The starting design is a 116-residue nanobody, modelled against a helical surface and a neighbouring strand of its target, a stress responsive alpha-beta barrel domain protein from Gammaproteobacteria. Every structure and outcome here is a computed prediction, untested by experiment.

Target sequence: MIKGAVKRNMILHIVLFTFKKPYNWSSPVALEAEEITRNHPLHISEIRGWVCGRNVADRAVAADFVVLGMFDSQQDVAAYLVHDNHQVGVEKWKAIAEWNVVDIDLNSDLSHAYGLLQSLGIK

Starting nanobody: QLQLVESGGGLVQAGGSLRLSCTASGSPYLEGWFRQGPGKEREFVAYIWVGSGDTYYADSVKGRFTISRDNAKNTLYLQMNSLKSEDTAVYYCAAIEQDGHDLLVWGKGTRVTVSS

Folding the sequences together gives this model.
């Protein structure tokens, strides 16, 4: 997926959240954190794609919530990370959860996976 | 806890140069400079990813400002050359710590005044 003369490294940003005790999806603060996170694309123009979802697995090792974010570059990820709207979400989640992050460079060894995401209708 | 201390602000004539410093007390992975001019909203100036060293600049400062860091001193720099009156602002260091769950921390700021 190469566009024009300007090379861009498409980034898939993945975050897995796990609630700290005693928080869960019945907690009002969890619902607030989820809403803020789901709405980040309304405020942060660098976000090219955004999918969030609650865990449905009944397993001890499962996380509770996932965020998938698509960005055009690491510069755009940096802009997202420092954005005031994102920082509001960070404050809410830090109070109730821990999380793990992986960022994948889709324009290197994963260009095939990007084509797969397109075929599944993820934009 | 991550704490950031800026220094190096001051009065400088247009066309002059100034270097800002920001010493961190923790282990940041993303650091940057922002500025807020009189009557304006705070704006991005430059970022550096601590691990890779990759840098990014706002269009208004490209070619004039250089962000860098001394990893041994855990100190971030902003070299500002060819200063213009429009660069007059309070300059803030900002950082995200490795263990801080993406929480952005701000310094107190250092004032730069560019006289024409």
């Amino acid at each position: 997926m190469i566009k024009g003369a300007v090379k861009r490294n498409m980034i898939l940003h993945i975050v897995l959240f796990t609630f700290k005790k005693p928080y869960n999806w019945s907690s009002p603060v969890a619902l607030e954190a989820e809403e803020i996170t789901r709405n980040h694309p309304l405020h942060i123009s660098e976000i090219r794609g955004w999918v969030c979802g609650r865990n449905v697995a009944d397993r001890a090792v499962a996380a509770d919530f996932v965020v998938l974010g698509m960005f055009d570059s690491q510069q755009d990820v940096a802009a997202y990370l420092v954005h005031d709207n994102h920082q509001v979400g960070v404050e809410k989640w830090k109070a109730i959860a821990e999380w793990n992050v992986v960022d994948i460079d889709l324009n290197s060894d994963l260009s095939h996976a990007y084509g797969l995401l397109q075929s599944l209708g993820i934009k | 806890q991550l704490q950031l201390v800026e220094s190096g602000g001051g009065l400088v004539q247009a066309g002059g140069s100034l270097r800002l410093s920001c010493t961190a007390s923790g282990s940041p992975y993303l650091e940057g400079w922002f500025r807020q001019g009189p009557g304006k909203e705070r704006e991005f100036v430059a970022y550096i990813w601590v691990g890779s060293g990759d840098t990014y600049y706002a269009d208004s400062v490209k070619g004039r400002f250089t962000i860098s860091r001394d990893n041994a001193k855990n100190t971030l720099y902003l070299q500002m050359n060819s200063l213009k009156s429009e660069d007059t602002a309070v300059y803030y260091c900002a950082a995200i710590e490795q263990d801080g769950h993406d929480l952005l921390v701000w310094g107190k700021g250092t004032r730069v005044t560019v006289s024409s």

Residues are numbered sequentially along each chain, not by an antibody scheme. The binder's L30, F34, Y47, W49, Y56 and I96 cover the target's helical stretch from Q74 to V82, and binder R42 forms a salt bridge with target D84. In the binder's CDR3 loop, H101 rests on target W99, L103 lies against target V90 and E91, and L104 meets target V82 and Q87. Binder D102 and L104 also make backbone hydrogen bonds to that glutamine.

Each candidate is made from the incumbent, the best design so far, and compared with it.

## Candidate 1: L30V

The edit is L30V, and predicted binding worsens sharply. The binder's leucine sits against target A78 and L81, while the valine version has no reliable placement on the target. Valine is still hydrophobic, but it is shorter and branches closer to the backbone, so it may fail to reach this patch.

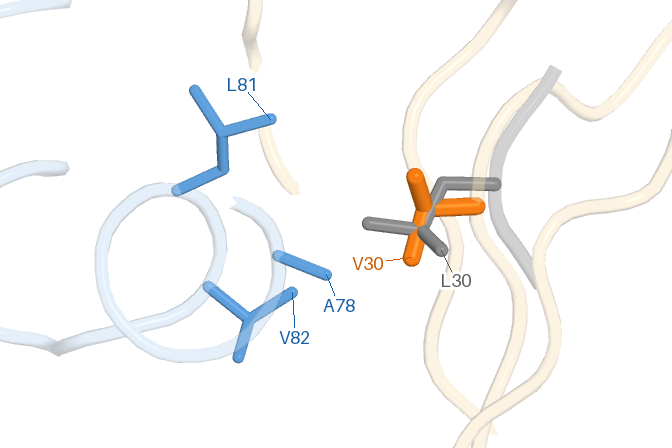
L30V beside target A78, L81 and V82, with the old side chain in gray, the new one in orange and target residues in blue. Each close-up shows one of several predicted models, with close polar atoms joined by dashes; only those that persist from model to model count as bonds in the text.

## Candidate 2: L103K

Judged against the incumbent, the L103K variant's predicted hold is neither firmer nor looser. Leucine's packing against target V90 and E91 gives way to a lysine that only grazes the area. Nearby, binder D102 picks up packing and a hydrogen bond with target W99 as binder H101 loses touch with it. These shifts may cancel out, or the leucine may contribute little. The edit is not kept.

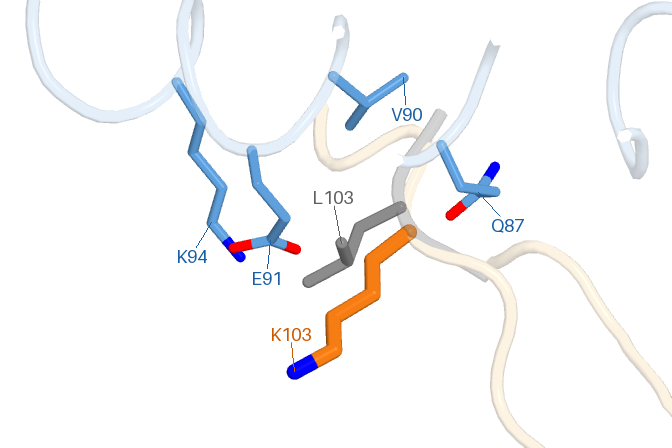
L103K with target Q87, V90, E91 and K94.

## Candidate 3: Y47H/L104Y

The Y47H/L104Y variant's affinity is expected to sink far below the incumbent's. Binder Y47 normally covers target A78, A79 and V82, and binder L104 fits against V82 and Q87. The edited complex is too uncertain to read. A smaller, more polar ring at 47 or a bulkier group at 104 could disturb the packing around V82, but their effects cannot be separated.

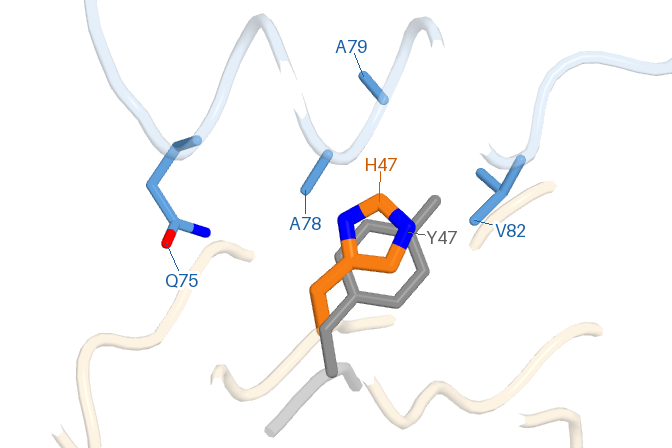
The Y47H edit with target Q75, A78, A79 and V82.

## Candidate 4: W49Y/L104E

W49Y/L104E makes the nanobody bind much worse in the prediction, and no dependable bound arrangement emerges. The binder's W49 spans target Q74, V77, A78 and L81, a surface that tyrosine may be too small to cover. Glutamate at 104 also brings a charge to where leucine meets the nonpolar target V82. Either edit, or both, could be responsible.

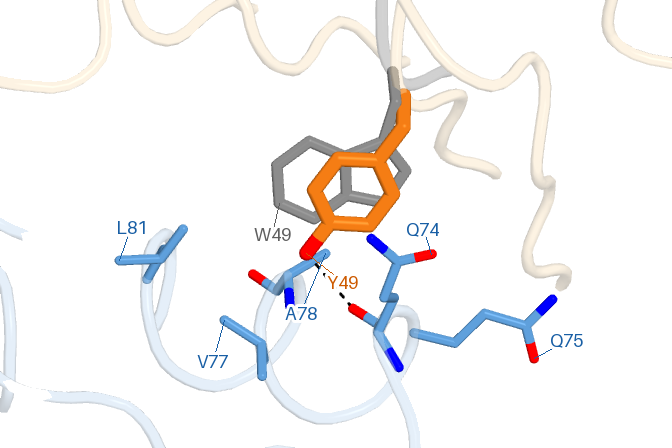
The W49Y edit with target Q74, V77, A78 and L81.

## Candidate 5: D102L

Compared with the incumbent, the binder carrying D102L shows a loss of predicted affinity. Binder D102 bonds to target Q87 through its backbone, which leucine could in principle do too, yet the variant's position on the target is uncertain. The known contacts do not explain the loss.

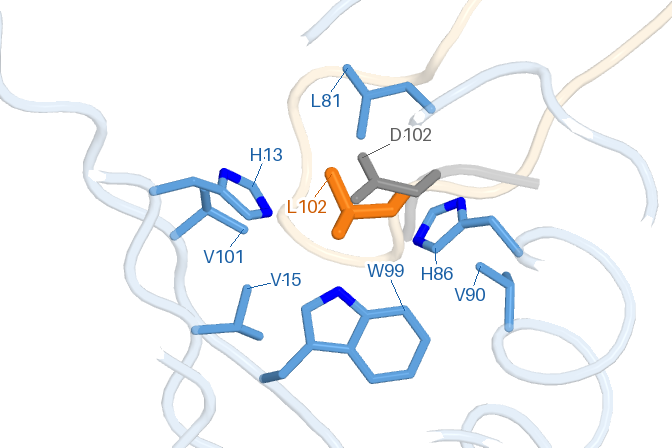
D102L with target L81, H86, V90, W99 and V101.

## Candidate 6: Y47W/Y56H

With Y47W/Y56H, modelled binding worsens. Tryptophan at binder position 47 keeps contact with target V82 but loses A78 and A79. Histidine at 56 stays against target Q75 and adds a hydrogen bond to it. The lost packing may outweigh that bond, although neither edit is tested alone. A larger side chain does not necessarily cover more of the target.

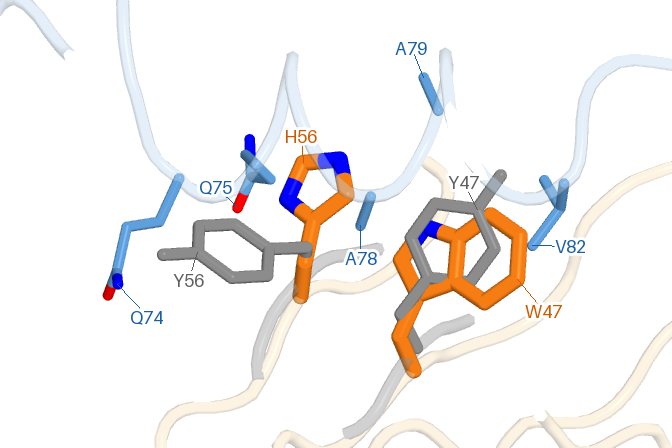
Y47W/Y56H with target Q75, A78, A79 and V82.

## Candidate 7: H101I

The H101I variant's computed affinity falls far below the incumbent's. Binder H101 lies against W99 on the target's strand, and with isoleucine there is no trustworthy picture of the complex. A flat, polar ring may suit this site in a way that a branched hydrocarbon cannot.

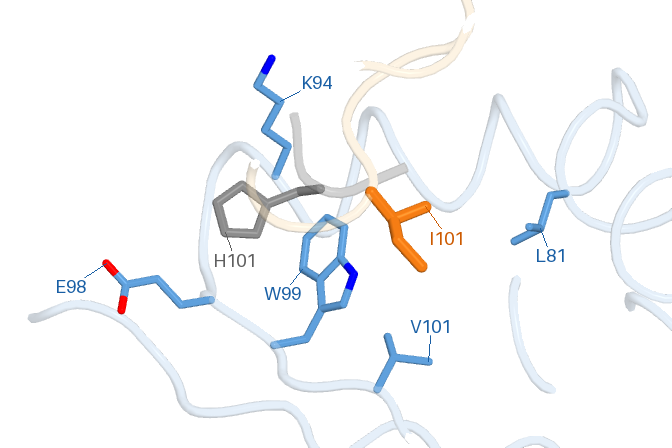
H101I with target K94, E98 and W99.

## Candidate 8: L103A

L103A is predicted to make the nanobody bind about as well as before. Alanine gives up the packing against target V90 and E91 and makes only glancing contact. Since most of the side chain can go at no evident cost, leucine seems to offer little net benefit here. The starting design remains the incumbent.

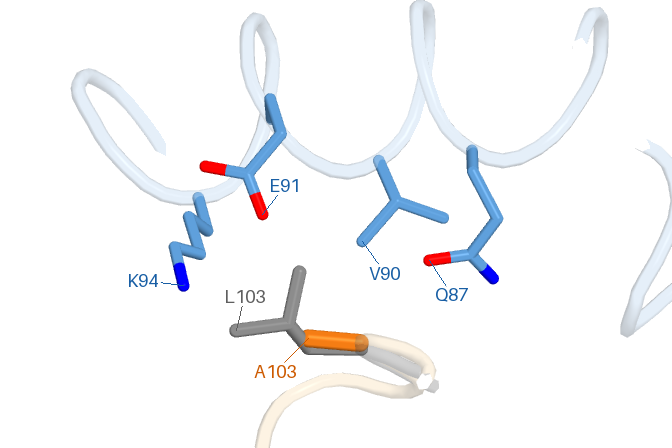
L103A with target Q87, V90, E91 and K94.

## Candidate 9: Y47F/D102L

Next to the incumbent, the binder carrying Y47F/D102L loses predicted affinity. Binder F47 retains target A78 and V82 but drops A79. Binder L102 keeps the backbone bond to target Q87 and adds packing against target L81, H86 and V101. Those added contacts bring no overall gain. As D102L also fares worse alone, aspartate may matter for the loop's shape or its polar surroundings.

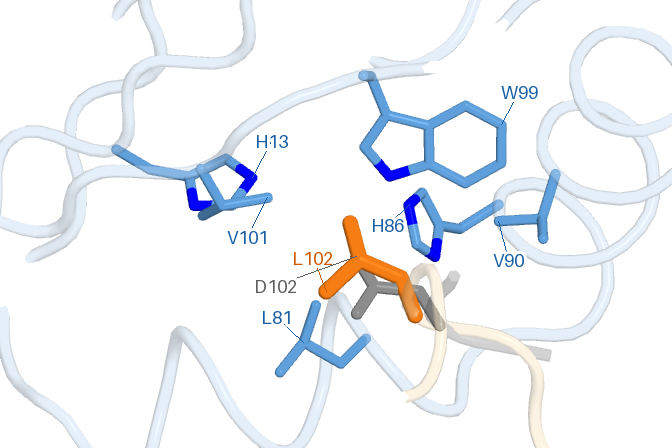
The D102L edit with target L81, H86, W99 and V101.

## Candidate 10: L104N

Here the edit is L104N, and computed binding is much weaker. The binder's leucine presses against target V82 and Q87, whereas the asparagine variant finds no convincing fit. Asparagine is similar in size but polar, which suggests that this position needs a hydrophobic surface. That reading also fits the paired edits containing L104Y and L104E.

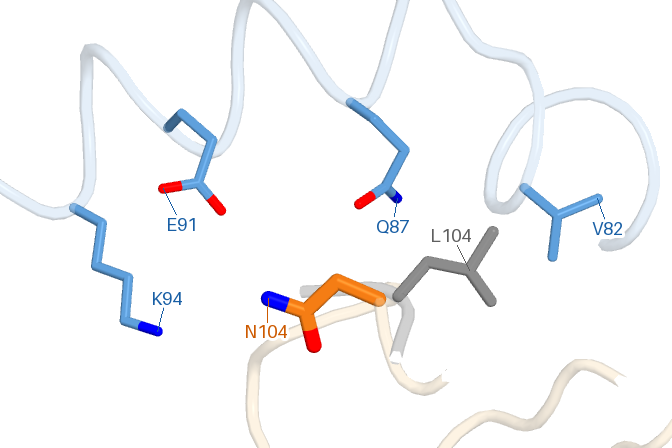
L104N with target V82, Q87, E91 and K94.

## Candidate 11: L103S

Set against the incumbent, the L103S variant's modelled grip is about the same. Serine exchanges packing against target V90 and E91 for hydrogen bonds to E91 and K94. Such charged side chains already interact well with water, so bonding to them may yield little. The edit is not carried forward.

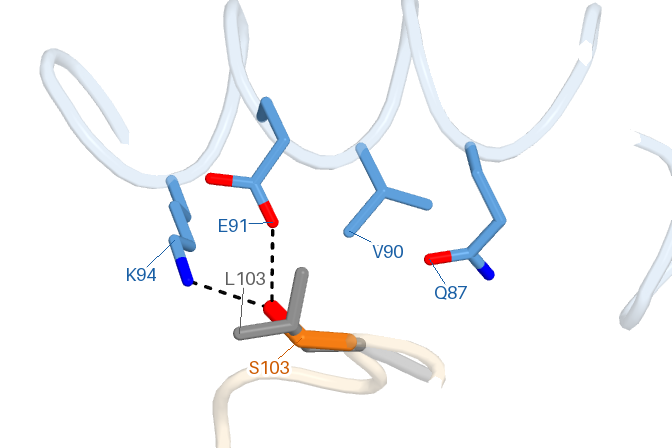
L103S with target Q87, V90, E91 and K94.

## Candidate 12: L103F

The L103F variant's affinity is expected to drop below the incumbent's. Phenylalanine touches target V90 and E91 just as leucine does, so the contacts alone give no reason. With alanine, serine and flexible lysine all tolerated, a bulky, rigid ring may be harder to accommodate.

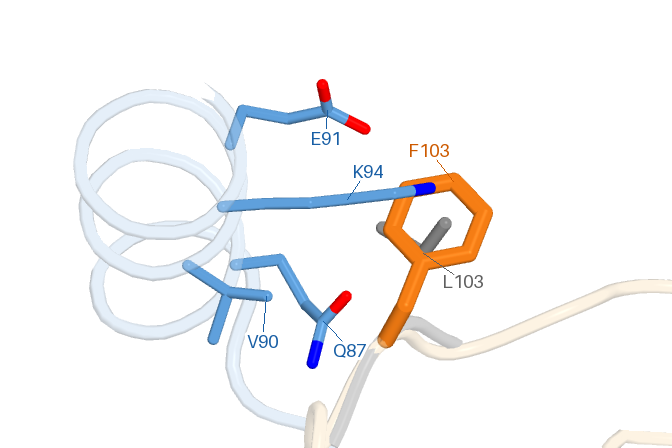
L103F with target Q87, V90, E91 and K94.

## Candidate 13: D99G/L103V

D99G/L103V makes the nanobody bind better in the prediction, and it becomes the incumbent. Valine at 103 keeps contact with target V90 and trades E91 for K94. Binder position 99 has no lasting target contact as either aspartate or glycine. Compact valine may fit the helix more neatly, while glycine removes a charge and may let the loop relax. The credit belongs to the pair.

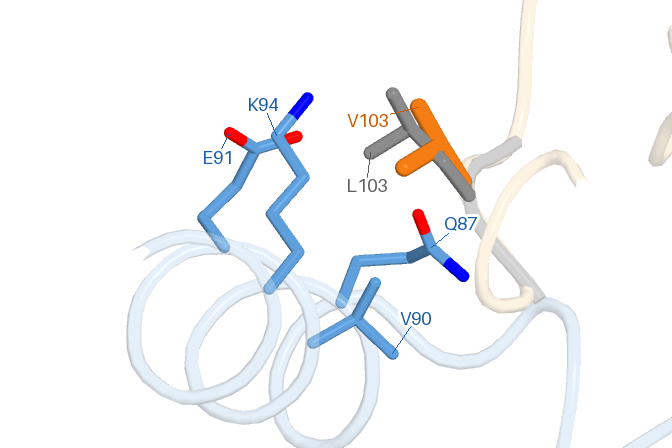
The L103V edit with target Q87, V90, E91 and K94.

## Candidate 14: Y47L

Compared with the new incumbent, the binder carrying Y47L gains predicted affinity. Leucine holds on to target A78 and V82 while releasing A79, and elsewhere binder D102 gains a hydrogen bond to target W99. An aliphatic side chain may match these small nonpolar residues better than tyrosine does, though the change in the loop could also contribute. The edit is kept.

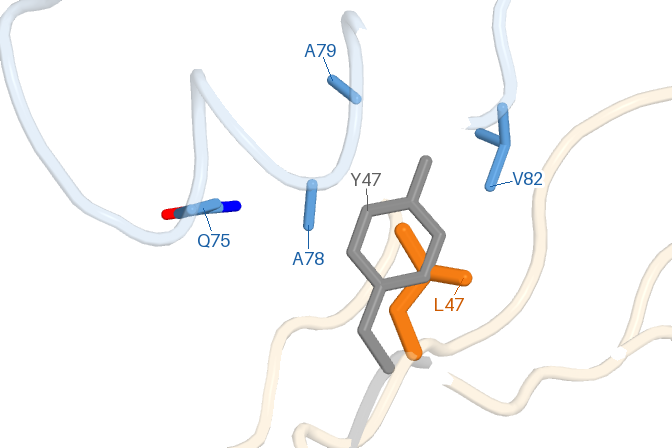
Y47L with target Q75, A78, A79 and V82.

## Candidate 15: T55H

With T55H added, predicted binding improves, and the edit joins the incumbent. Neither threonine nor histidine at this binder position makes a persistent contact with the target, so direct contacts do not explain the gain. An indirect effect on the neighbouring binder Y56 is possible, but that is speculation.

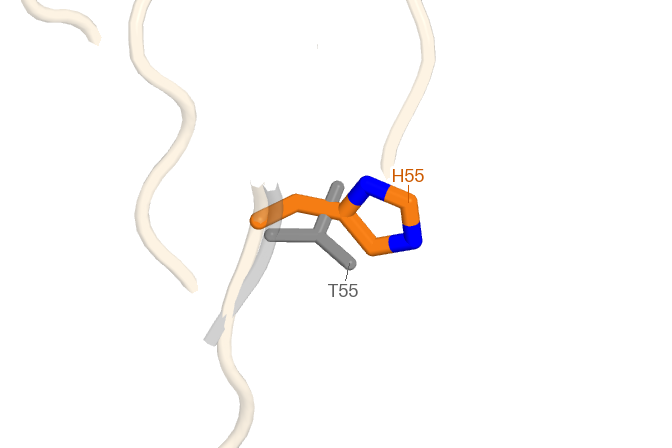
T55H, with no target residue near enough to be drawn.

## Candidate 16: Y56L

Judged against the incumbent, the Y56L variant's predicted hold is far looser. Leucine still touches target Q75, but other contacts shift. Binder L30 loses target L81, and binder W49 loses both its packing against V77 and the hydrogen bond it makes in the incumbent to the backbone of Q74. The salt bridge from binder R42 to target D84, absent in the incumbent, returns without rescuing the design. Tyrosine may help seat this whole face of the nanobody.

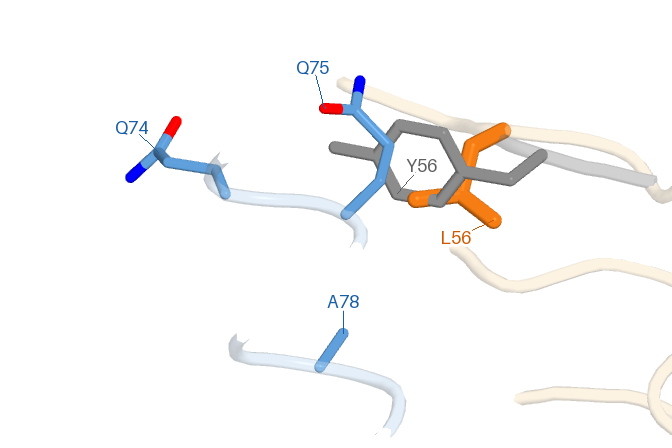
Y56L with target Q74, Q75 and A78.

## Candidate 17: H101F/V103P

The H101F/V103P variant's affinity is predicted to sink far below the incumbent's. Binder H101 by now lies against target K94, E98 and W99 and hydrogen-bonds to E98. Phenylalanine keeps K94 and W99 but loses E98, having no polar group to offer it. Proline at 103 gives up valine's packing against target K94 and may also constrain the loop. Either edit could account for the loss, and neither is kept.

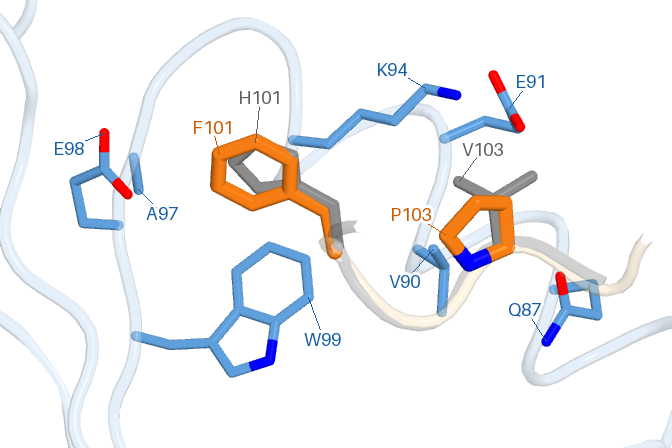
H101F/V103P with target V90, K94, E98 and W99.

## The final design

The best design is candidate 15, which carries Y47L/T55H/D99G/L103V. It is predicted to bind far better than the starting nanobody, and its interface is modelled with confidence.

Final sequence: QLQLVESGGGLVQAGGSLRLSCTASGSPYLEGWFRQGPGKEREFVALIWVGSGDHYYADSVKGRFTISRDNAKNTLYLQMNSLKSEDTAVYYCAAIEQGGHDVLVWGKGTRVTVSS

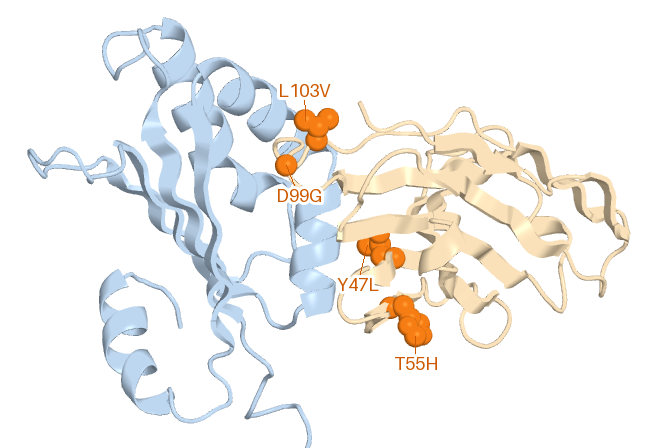
The final complex, with the target in pale blue, the binder in pale orange and the side chains changed by Y47L/T55H/D99G/L103V as orange spheres.

## What this target wants

The predictions favor hydrophobic cover over target A78, L81 and V82, supplied by binder L30, F34, L47, W49, I96 and L104. Leucine is the preferred residue among those tried at binder positions 30, 47 and 104. Along the same target helix, the best design retains binder W49, for its broad surface and its bond to the Q74 backbone, and binder Y56 against Q75.

Toward the target's strand, the predictions favor polar side chains that can also pack: binder H101 at target E98 and W99, and binder D102 at W99. The loop's backbone bonds to target Q87 are present in both the starting and final designs. Binder position 103 is more forgiving and does best as valine paired with glycine at 99. Histidine at binder position 55 is favored without any stable target contact.

On the binder, the predictions argue against valine at 30, leucine at 56 or 102, a purely hydrophobic replacement for H101, phenylalanine at 103 and a polar side chain at 104. Tyrosine at 49 and proline at 103 are suspect too, though each appears only in a paired edit. Added contacts or hydrogen bonds are not enough on their own to improve predicted binding.